User: The target is a glycosyltransferase from Segatella copri, possibly one domain of it, and the binder is a nanobody, numbered sequentially along the chain.
Target sequence: MEKKKEEVTELTDYKWFCFNGEPFMMYVSHDNAEHATTDFFDMNYNRLPLRMKDPNSDNPPAKPKEFEEMREYAKVLSRHIPFLRVDFYVISHKVYFGELTFFHNAGFCKVKPDKWNIKLGKLVKL
Starting binder sequence: QVQLVESGGGLVQPGGSLRLSCVDSRSTSYSLISNWYRQAPGKERELVAALFGNVRTDYADSVKGRFTISRDNAKNTVYLQMRDLKPEDTAVYYCNLVEDPDDRESPWGQGTQVTVSS

Structure prediction before any mutation:
């Protein structure tokens, strides 16, 4: 038992794929001591038959209460960008901006603010 | 060690068709993002087509309507179907398979030459 239970249990990383202002897929990974899982969802929170190197979970995560909030932020952040992945963290039911990943001619280009200095609500007022 | 194998290139007349293939023999899982790039002599490598999961595609303006990217997950193979080929499509074509965007990028293969004769 390493820290305050409420803060630990609510730290979840949500990655949203967006095409020019249109979020179209979100995925969530769980990383425990034994192995990690990743599950992919459409915008109605139906699980998509996709996987990466990590398997899908037998017990996929429930739809977060913040799903529509994140979707709106992802829409704004991806406006006028052909392809963008937007990462959010949810900590104690609050949404924090994490990372932007752009798709580019030379491969991916990652842009992140100093994420631990910018986890405040100022970034989410986009 | 090369782990991506592009194939299917060749010499073709203008207006012709080719289908390129790309296999990553290391991979035991699906790639989340699949890409085709090309590089003509003296030019920068450019993105030609991208497939994001099984949901979205994106193409360079110069190939829209003529090229189609697709993936056969059972064969772990990505295709680029090229139709109505033009001399300006002459280049070495490279695939790039991204299993997880947060992981190290895959190394480039040797590519496959496409030559569209005048």
């Amino acid at each position: 038992m390493e820290k305050k239970k409420e803060e630990v249990t609510e730290l979840t990383d949500y990655k949203w794929f967006c095409f020019n202002g249109e979020p179209f897929m979100m995925y969530v990974s769980h990383d425990n001591a034994e192995h990690a899982t990743t599950d992919f969802f459409d915008m109605n929170y139906n699980r998509l038959p996709l996987r990466m190197k990590d398997p899908n979970s037998d017990n996929p995560p429930a739809k977060p209460k913040e799903f529509e909030e994140m979707r709106e932020y992802a829409k704004v952040l991806s406006r006028h960008i052909p392809f963008l992945r937007v990462d959010f963290y949810v900590i104690s039911h609050k949404v924090y901006f994490g990372e932007l990943t752009f798709f580019h001619n030379a491969g991916f280009c990652k842009v992140k603010p100093d994420k631990w200095n910018i986890k405040l609500g100022k970034l989410v007022k986009l | 060690q090369v782990q991506l194998v592009e194939s299917g290139g060749g010499l073709v007349q203008p207006g012709g068709s080719l289908r390129l293939s790309c296999v990553d023999s290391r991979s035991t899982s699906y790639s989340l993002i699949s890409n085709w790039y090309r590089q003509a002599p003296g030019k920068e490598r450019e993105l030609v087509a991208a497939l994001f999961g099984n949901v979205r595609t994106d193409y360079a303006d110069s190939v829209k309507g003529r090229f189609t990217i697709s993936r056969d997950n059972a064969k772990n193979t990505v295709y680029l179907q090229m139709r109505d080929l033009k001399p300006e499509d002459t280049a070495v074509y490279y695939c790039n398979l991204v299993e997880d965007p947060d992981d190290r990028e895959s190394p480039w293969g040797q590519g496959t030459q496409v030559t569209v004769s005048s």
Every structure here is a computed model, and each effect on binding is a computational estimate of the interface, not a laboratory measurement. The first mutation is Val55 to Pro, in CDR2, where Val55 rests against the target's Phe24. With respect to the target, is this mutant predicted to bind more tightly than the starting design?

Advisor: No; predicted binding is weaker, so the starting design remains the working design. The model can't place Pro55 reliably, so there are no new contacts to read. One possible reason is that proline restricts the backbone, which this part of CDR2 may not tolerate.

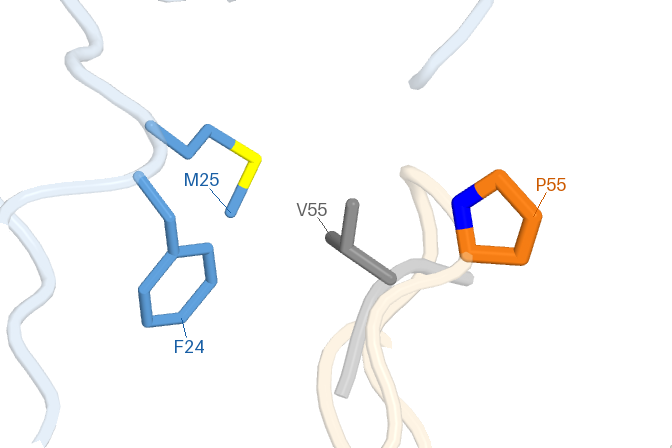
Val55 to Pro beside the target's Phe24 and Met25, with the old side chain in gray, the new one in orange and the target's residues in blue. Here and below, any dashes link polar atoms that lie close in one sampled model; the discussion ignores those that don't recur across predictions.

User: The next mutant combines Phe52 to Leu in CDR2 with Asp100 to Lys and Asp102 to Tyr in CDR3. Phe52 packs against the target's Phe24, Phe83 and Phe103, and Asp100 against its Met52. Asp102 forms salt bridges with Lys15, Arg85 and Lys110, though the target's acidic Asp87 and Glu99 are also near. Does the trio strengthen the predicted hold on the target?

Advisor: No, predicted binding gets much weaker, and the working design stays as it was. None of the three new side chains has a dependable position. A likely contributor is charge: tyrosine can't replace Asp102's negative charge among those basic residues. Still, the mutations came together, so the loss can't be assigned to any one of them.

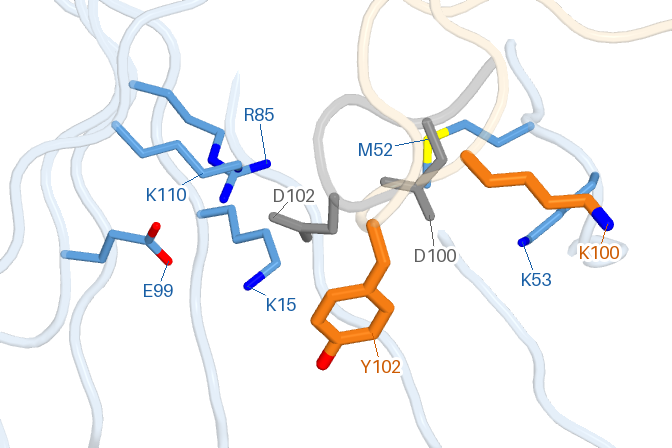
Asp100 to Lys and Asp102 to Tyr, laid onto the earlier design's pose, near the target's Lys15, Met52, Lys53, Arg85, Glu99 and Lys110.

User: Now Ile33 to Arg, in CDR1. Ile33 sits among three of the target's aromatic residues, Phe17, Phe103 and Phe108. Is predicted binding better after this mutation, or not?

Advisor: Not. It's far worse, and the mutation is dropped. Arg33 can't be placed with confidence. The probable reason is that a long, charged side chain is a poor substitute for a compact greasy one in such nonpolar surroundings.

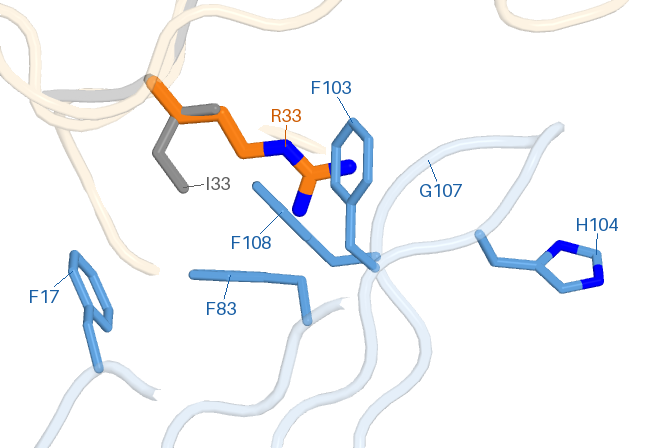
Ile33 to Arg, laid onto the earlier design's pose, near the target's Phe17, Phe83, Phe103, His104, Gly107 and Phe108.

User: Next door is Leu32, also in CDR1, which packs against the target's Phe17, Tyr27, Phe40 and Met52. Good or bad for predicted binding: Leu32 to Gly?

Advisor: Neither good nor bad; the prediction is about level, and the working design keeps Leu32. Gly32 only grazes Met52, but the modelled pose shifts. Ile33 now reaches Met52, Ala50 meets Phe19, and the Tyr37 side chain hydrogen-bonds to the backbone of Phe103. In exchange, Ile33 leaves Phe108, Tyr37 leaves Asn105 and Phe52 leaves Phe103. The new contacts may offset the lost leucine.

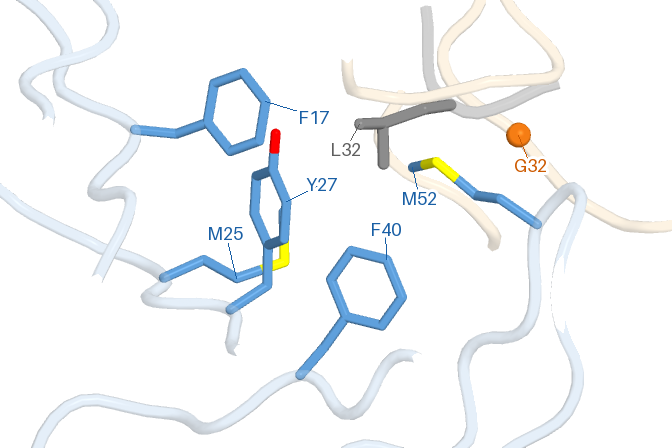
Leu32 to Gly near the target's Phe17, Met25, Tyr27, Phe40 and Met52.

User: When you have a moment, I would like to know how a triple mutant compares with the working design in predicted affinity: Ser29 to Glu in CDR1, Arg56 to Trp in CDR2 and Asp103 to Tyr in CDR3. Arg56 packs on the target's Phe19 and Phe24 and forms a salt bridge with its Glu22. Ser29 and Asp103 have no steady contact.

Advisor: It is predicted to fall short of the working design, which stands. All three replacements are placed without confidence, so the contacts don't explain the drop, and nothing here separates one mutation's effect from another's.

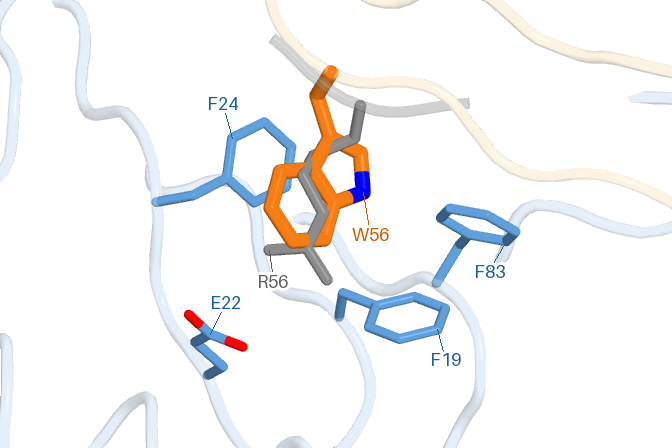
Arg56 to Trp near the target's Phe19, Glu22, Phe24 and Phe83.

User: Asp58, at the end of CDR2, just grazes the target's Phe19. With respect to the target, is the Asp58 to His mutant predicted to bind more tightly than the working design?

Advisor: Yes, it is predicted to bind more tightly, and His58 is carried forward. The histidine packs on Phe19, where an aromatic ring plausibly suits the neighbor better than a charged acid does. Other contacts rearrange too. Ile33 gains Phe83 but loses Phe108. Tyr37 trades Asn105 for a side-chain hydrogen bond to the backbone of Phe103. Leu47 and the target's His104 form a backbone-to-backbone hydrogen bond, while Tyr30 leaves Arg51.

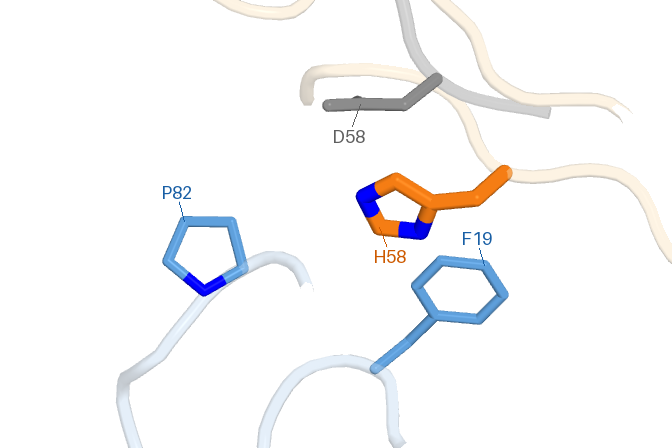
Asp58 to His near the target's Phe19 and Pro82.

User: With His58 in place, consider Arg104 to Pro in CDR3. Arg104 has no steady contact with the target. Does the mutation strengthen the predicted hold?

Advisor: No, predicted binding gets weaker, and Arg104 stays. Pro104 touches nothing steadily either. The changes are elsewhere: Leu47 loses both its backbone hydrogen bond and its packing with the target's His104, and Val55 loses Leu48. Those losses fit the result, but the contacts don't show how residue 104 causes them.

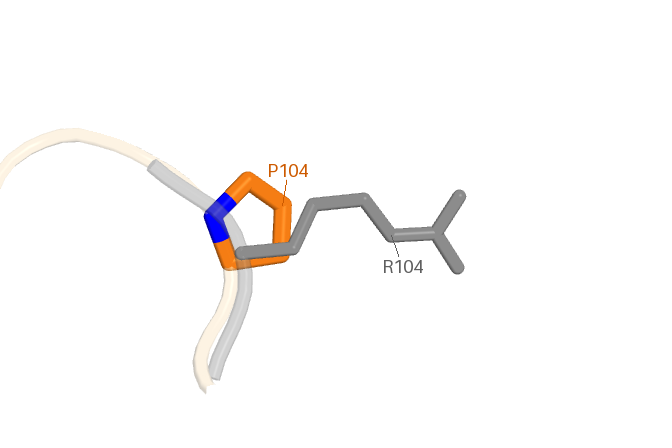
Arg104 to Pro, with no target residue close enough to be drawn.

User: Back to Ile33, which in the working design packs on the target's Phe17, Phe83 and Phe103. Is predicted binding better after Ile33 to Val, or not?

Advisor: Not. It's worse, so isoleucine is kept. Val33 packs on Phe108 instead of those three. Asp102 gains a hydrogen bond from its backbone to Lys110, but Tyr37 loses its bond to the Phe103 backbone, and Leu47 loses both Phe83 and its backbone bond with His104. Valine is just as greasy but smaller, so it probably fills the space less well.

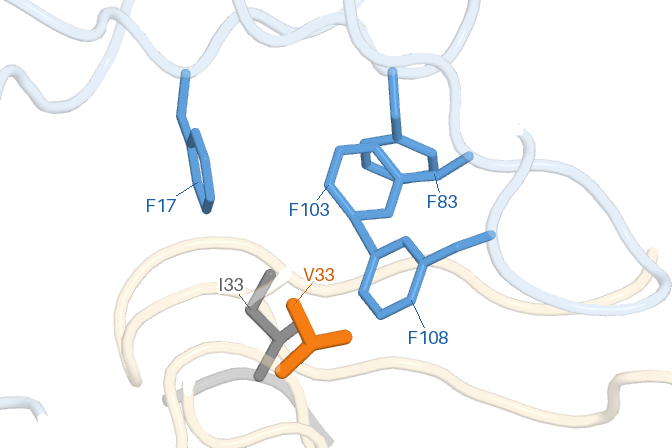
Ile33 to Val near the target's Phe17, Phe83, Phe103 and Phe108.

User: Another triple mutant: Tyr30 to Phe in CDR1, with Phe52 to Leu and Asn54 to Pro in CDR2. Tyr30 packs on the target's Met52 and Lys53, Phe52 on Phe17, Phe24, Met25 and Phe83, and Asn54 brushes Leu50. Good or bad for predicted binding?

Advisor: Bad; the working design is unchanged. Yet most contacts survive. Phe30 packs on Arg51 and Met52, Leu52 keeps all four of its predecessor's neighbors, and Pro54 packs on Leu50. Tyr37 gains Asn105, while Pro101 loses Phe17. Leucine's lack of an aromatic ring could matter among those phenylalanines, but the three mutations aren't separated and the contacts alone don't settle it.

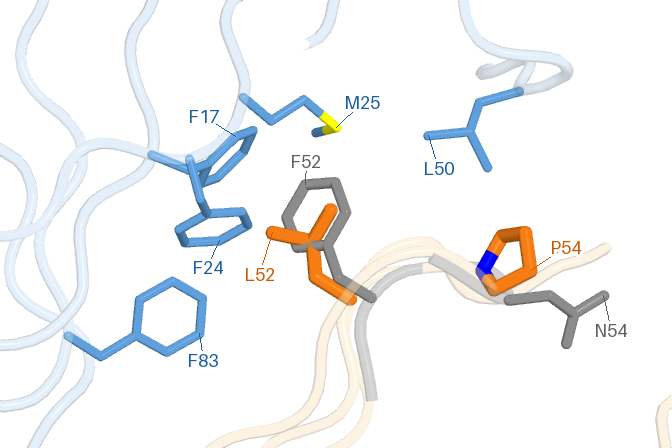
Phe52 to Leu and Asn54 to Pro near the target's Phe17, Phe24, Met25, Leu50 and Phe83.

User: When you have a moment, I would like to know how the Ala50 to Pro mutant compares with the working design in predicted affinity. Ala50, in CDR2, packs on the target's Phe19 and Phe83.

Advisor: It is predicted to match the working design closely, so alanine stays. Pro50 packs on the same two phenylalanines, perhaps because both side chains are small and nonpolar. Around it, Tyr30 gains Arg51, while Val55 loses Leu48 and Arg56 loses Phe19.

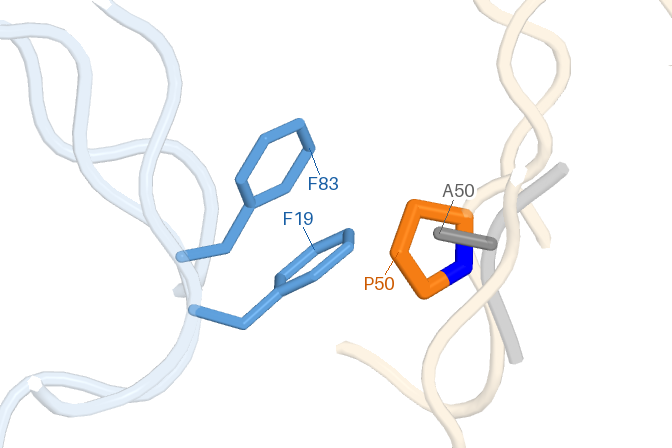
Ala50 to Pro near the target's Phe19 and Phe83.

User: In the working design, Asp103 of CDR3 forms a salt bridge with the target's Lys53. With respect to the target, is the Asp103 to Asn mutant predicted to bind more tightly?

Advisor: No; predicted binding is weaker, and Asp103 is retained. Asn103 has no steady contact, and Leu47 loses its backbone hydrogen bond and packing with His104. Asparagine is similar in size but neutral, so the likely cost is the attraction to Lys53.

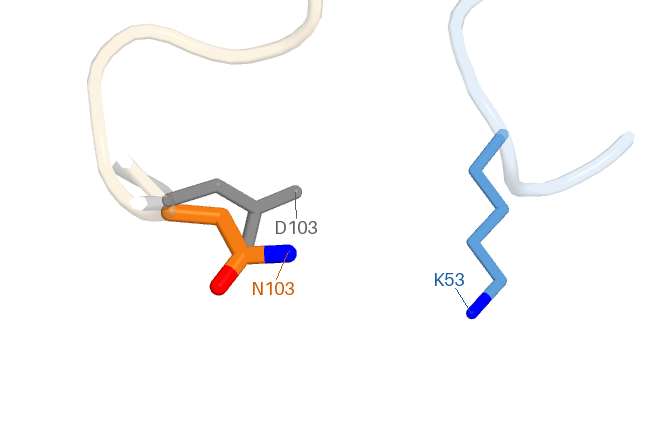
Asp103 to Asn near the target's Lys53.

User: What about keeping the charge there, with Asp103 to Glu? Does that strengthen the predicted hold on the target?

Advisor: No, predicted binding stays roughly where it was, and the working design still has Asp103. Glu103 merely brushes Phe108, without the salt bridge to Lys53, and Tyr30 gains Arg51. Keeping a negative charge near Lys53 may be enough to avoid the loss predicted for asparagine.

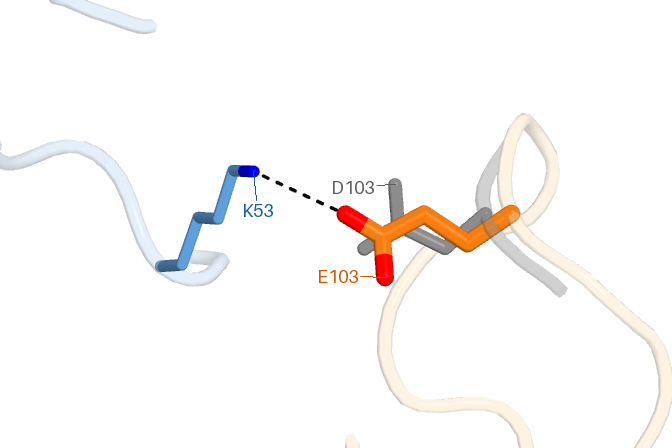
Asp103 to Glu near the target's Lys53.

User: Next, Tyr30 to Val and Leu32 to His in CDR1, together with Asp102 to Gly in CDR3. Tyr30 packs on the target's Met52 and Lys53, and Leu32 on Phe17, Phe40 and Met52. Asp102 has salt bridges with Arg85 and Lys110. Is predicted binding better, or not?

Advisor: Not. It's far worse, and all three are dropped. No replacement is placed confidently. Glycine has no charge to offer Arg85 and Lys110, which probably hurts, but the shares of the other two mutations are unknown.

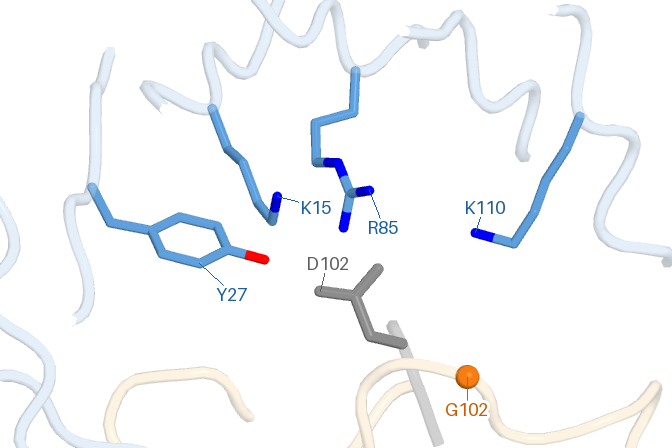
Asp102 to Gly, laid onto the earlier design's pose, near the target's Lys15, Tyr27, Arg85 and Lys110.

User: Good or bad for predicted binding: Arg56 to Leu? The arginine packs on the target's Phe19 and Phe24 and has its salt bridge with Glu22.

Advisor: Good, and Leu56 joins His58 in the working design. Leu56 packs on Phe24 and Leu48, and Leu47 gains Phe19. The price is the salt bridge, Leu47's backbone bond and packing with His104, and Val55's contact with Leu48. A medium-sized nonpolar side chain apparently suits these greasy neighbors well enough to outweigh that.

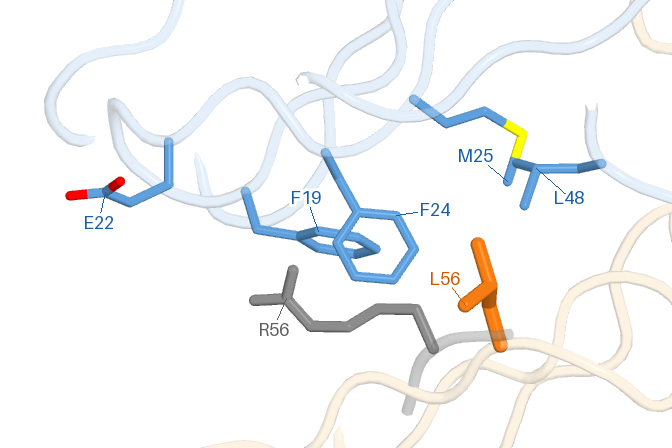
Arg56 to Leu near the target's Phe19, Glu22, Phe24, Met25 and Leu48.

User: When you have a moment, I would like to know how the Gly53 to Thr mutant compares with the working design in predicted affinity. Gly53, in CDR2, barely meets the target's Leu50.

Advisor: It is predicted to fall far short, so glycine stays. The contacts don't explain this: Thr53 packs on Leu50, and Asp102 even gains a salt bridge with Lys15. Perhaps the loop needs glycine's small size or flexibility, but that is only an inference.

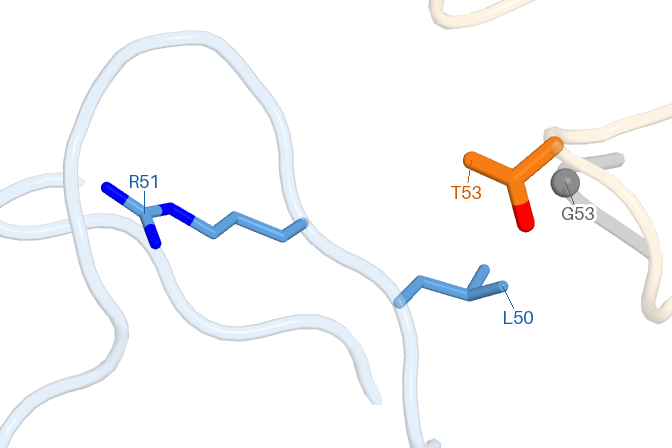
Gly53 to Thr near the target's Leu50 and Arg51.

User: Ser29 in CDR1 has no steady contact. With respect to the target, is the Ser29 to Phe mutant predicted to bind more tightly than the working design?

Advisor: No, predicted binding is essentially unchanged, and serine is kept. Phe29 finds no steady contact either, so its extra greasy surface probably has nothing to work on.

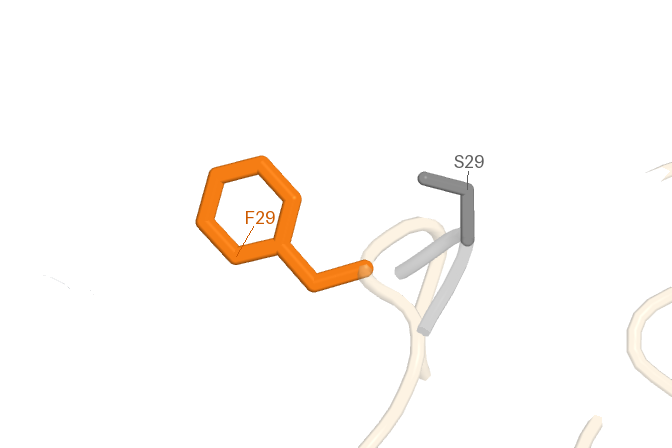
Ser29 to Phe, with no target residue close enough to be drawn.

User: Then three prolines together: Ser31 to Pro in CDR1, and Arg104 to Pro and Glu105 to Pro in CDR3. Ser31 has no steady contact, while Arg104 and Glu105 each lightly touch the target's Phe108. Does this strengthen the predicted hold?

Advisor: Yes, it is predicted to strengthen binding, and all three are carried forward. Pro105 packs on Gly107 and Phe108, where a nonpolar side chain plausibly fits better than a charged one. Pro31 and Pro104 make no steady contact. The credit can't be divided, though Arg104 to Pro alone was predicted to weaken an earlier working design.

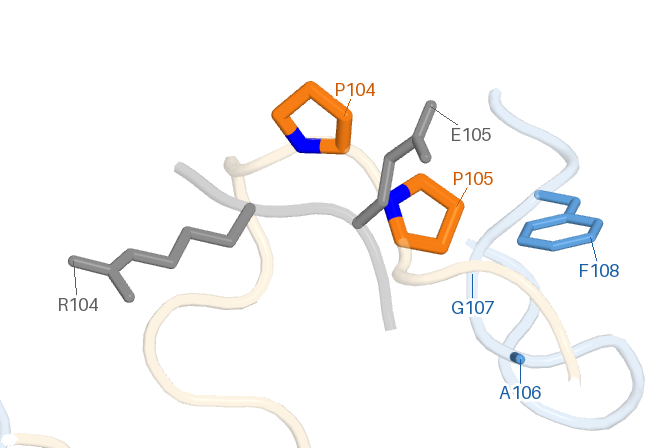
Arg104 to Pro and Glu105 to Pro near the target's Ala106, Gly107 and Phe108.

User: So which design comes out best overall?

Advisor: The last one, carrying Ser31 to Pro, Arg56 to Leu, Asp58 to His, Arg104 to Pro and Glu105 to Pro. It is predicted to bind far better than the starting design.
Final binder sequence: QVQLVESGGGLVQPGGSLRLSCVDSRSTSYPLISNWYRQAPGKERELVAALFGNVLTHYADSVKGRFTISRDNAKNTVYLQMRDLKPEDTAVYYCNLVEDPDDPPSPWGQGTQVTVSS

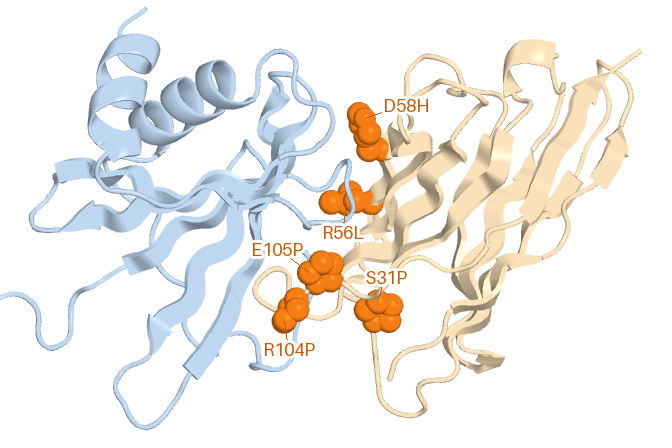
The whole final complex, with the target in pale blue, the binder in pale orange and the side chains that differ from the start as orange spheres.

User: What does this target want from a binder?

Advisor: The predictions favor a greasy, well-filled center with acidic residues beside it. Phe52 packs on the target's Phe17, Phe19, Phe24, Met25, Leu50 and Phe83; both mutants with leucine there are predicted to be worse, though never in isolation. Position 33 wants isoleucine's size and greasiness, since valine weakens the prediction and arginine weakens it greatly. Leucine at 56 and histidine at 58 suit the patch around Phe19, Phe24 and Leu48. Leu32 also packs there, yet glycine costs little.

In CDR3, acids face basic residues: in the final model Asp100 pairs with Lys53 and Asp102 with Arg85, despite Glu99 nearby. Removing the charge at 102 accompanies large predicted losses, always alongside other mutations. At 103, either acid is favored over asparagine. Pro101 adds a backbone hydrogen bond to Lys110, and Pro105 may help by covering Phe108.

What to avoid is a charged side chain at 33, threonine at 53 and proline at 55. Proline at 104 depends on its context: it looks unfavorable alone, but belongs to the best predicted combination.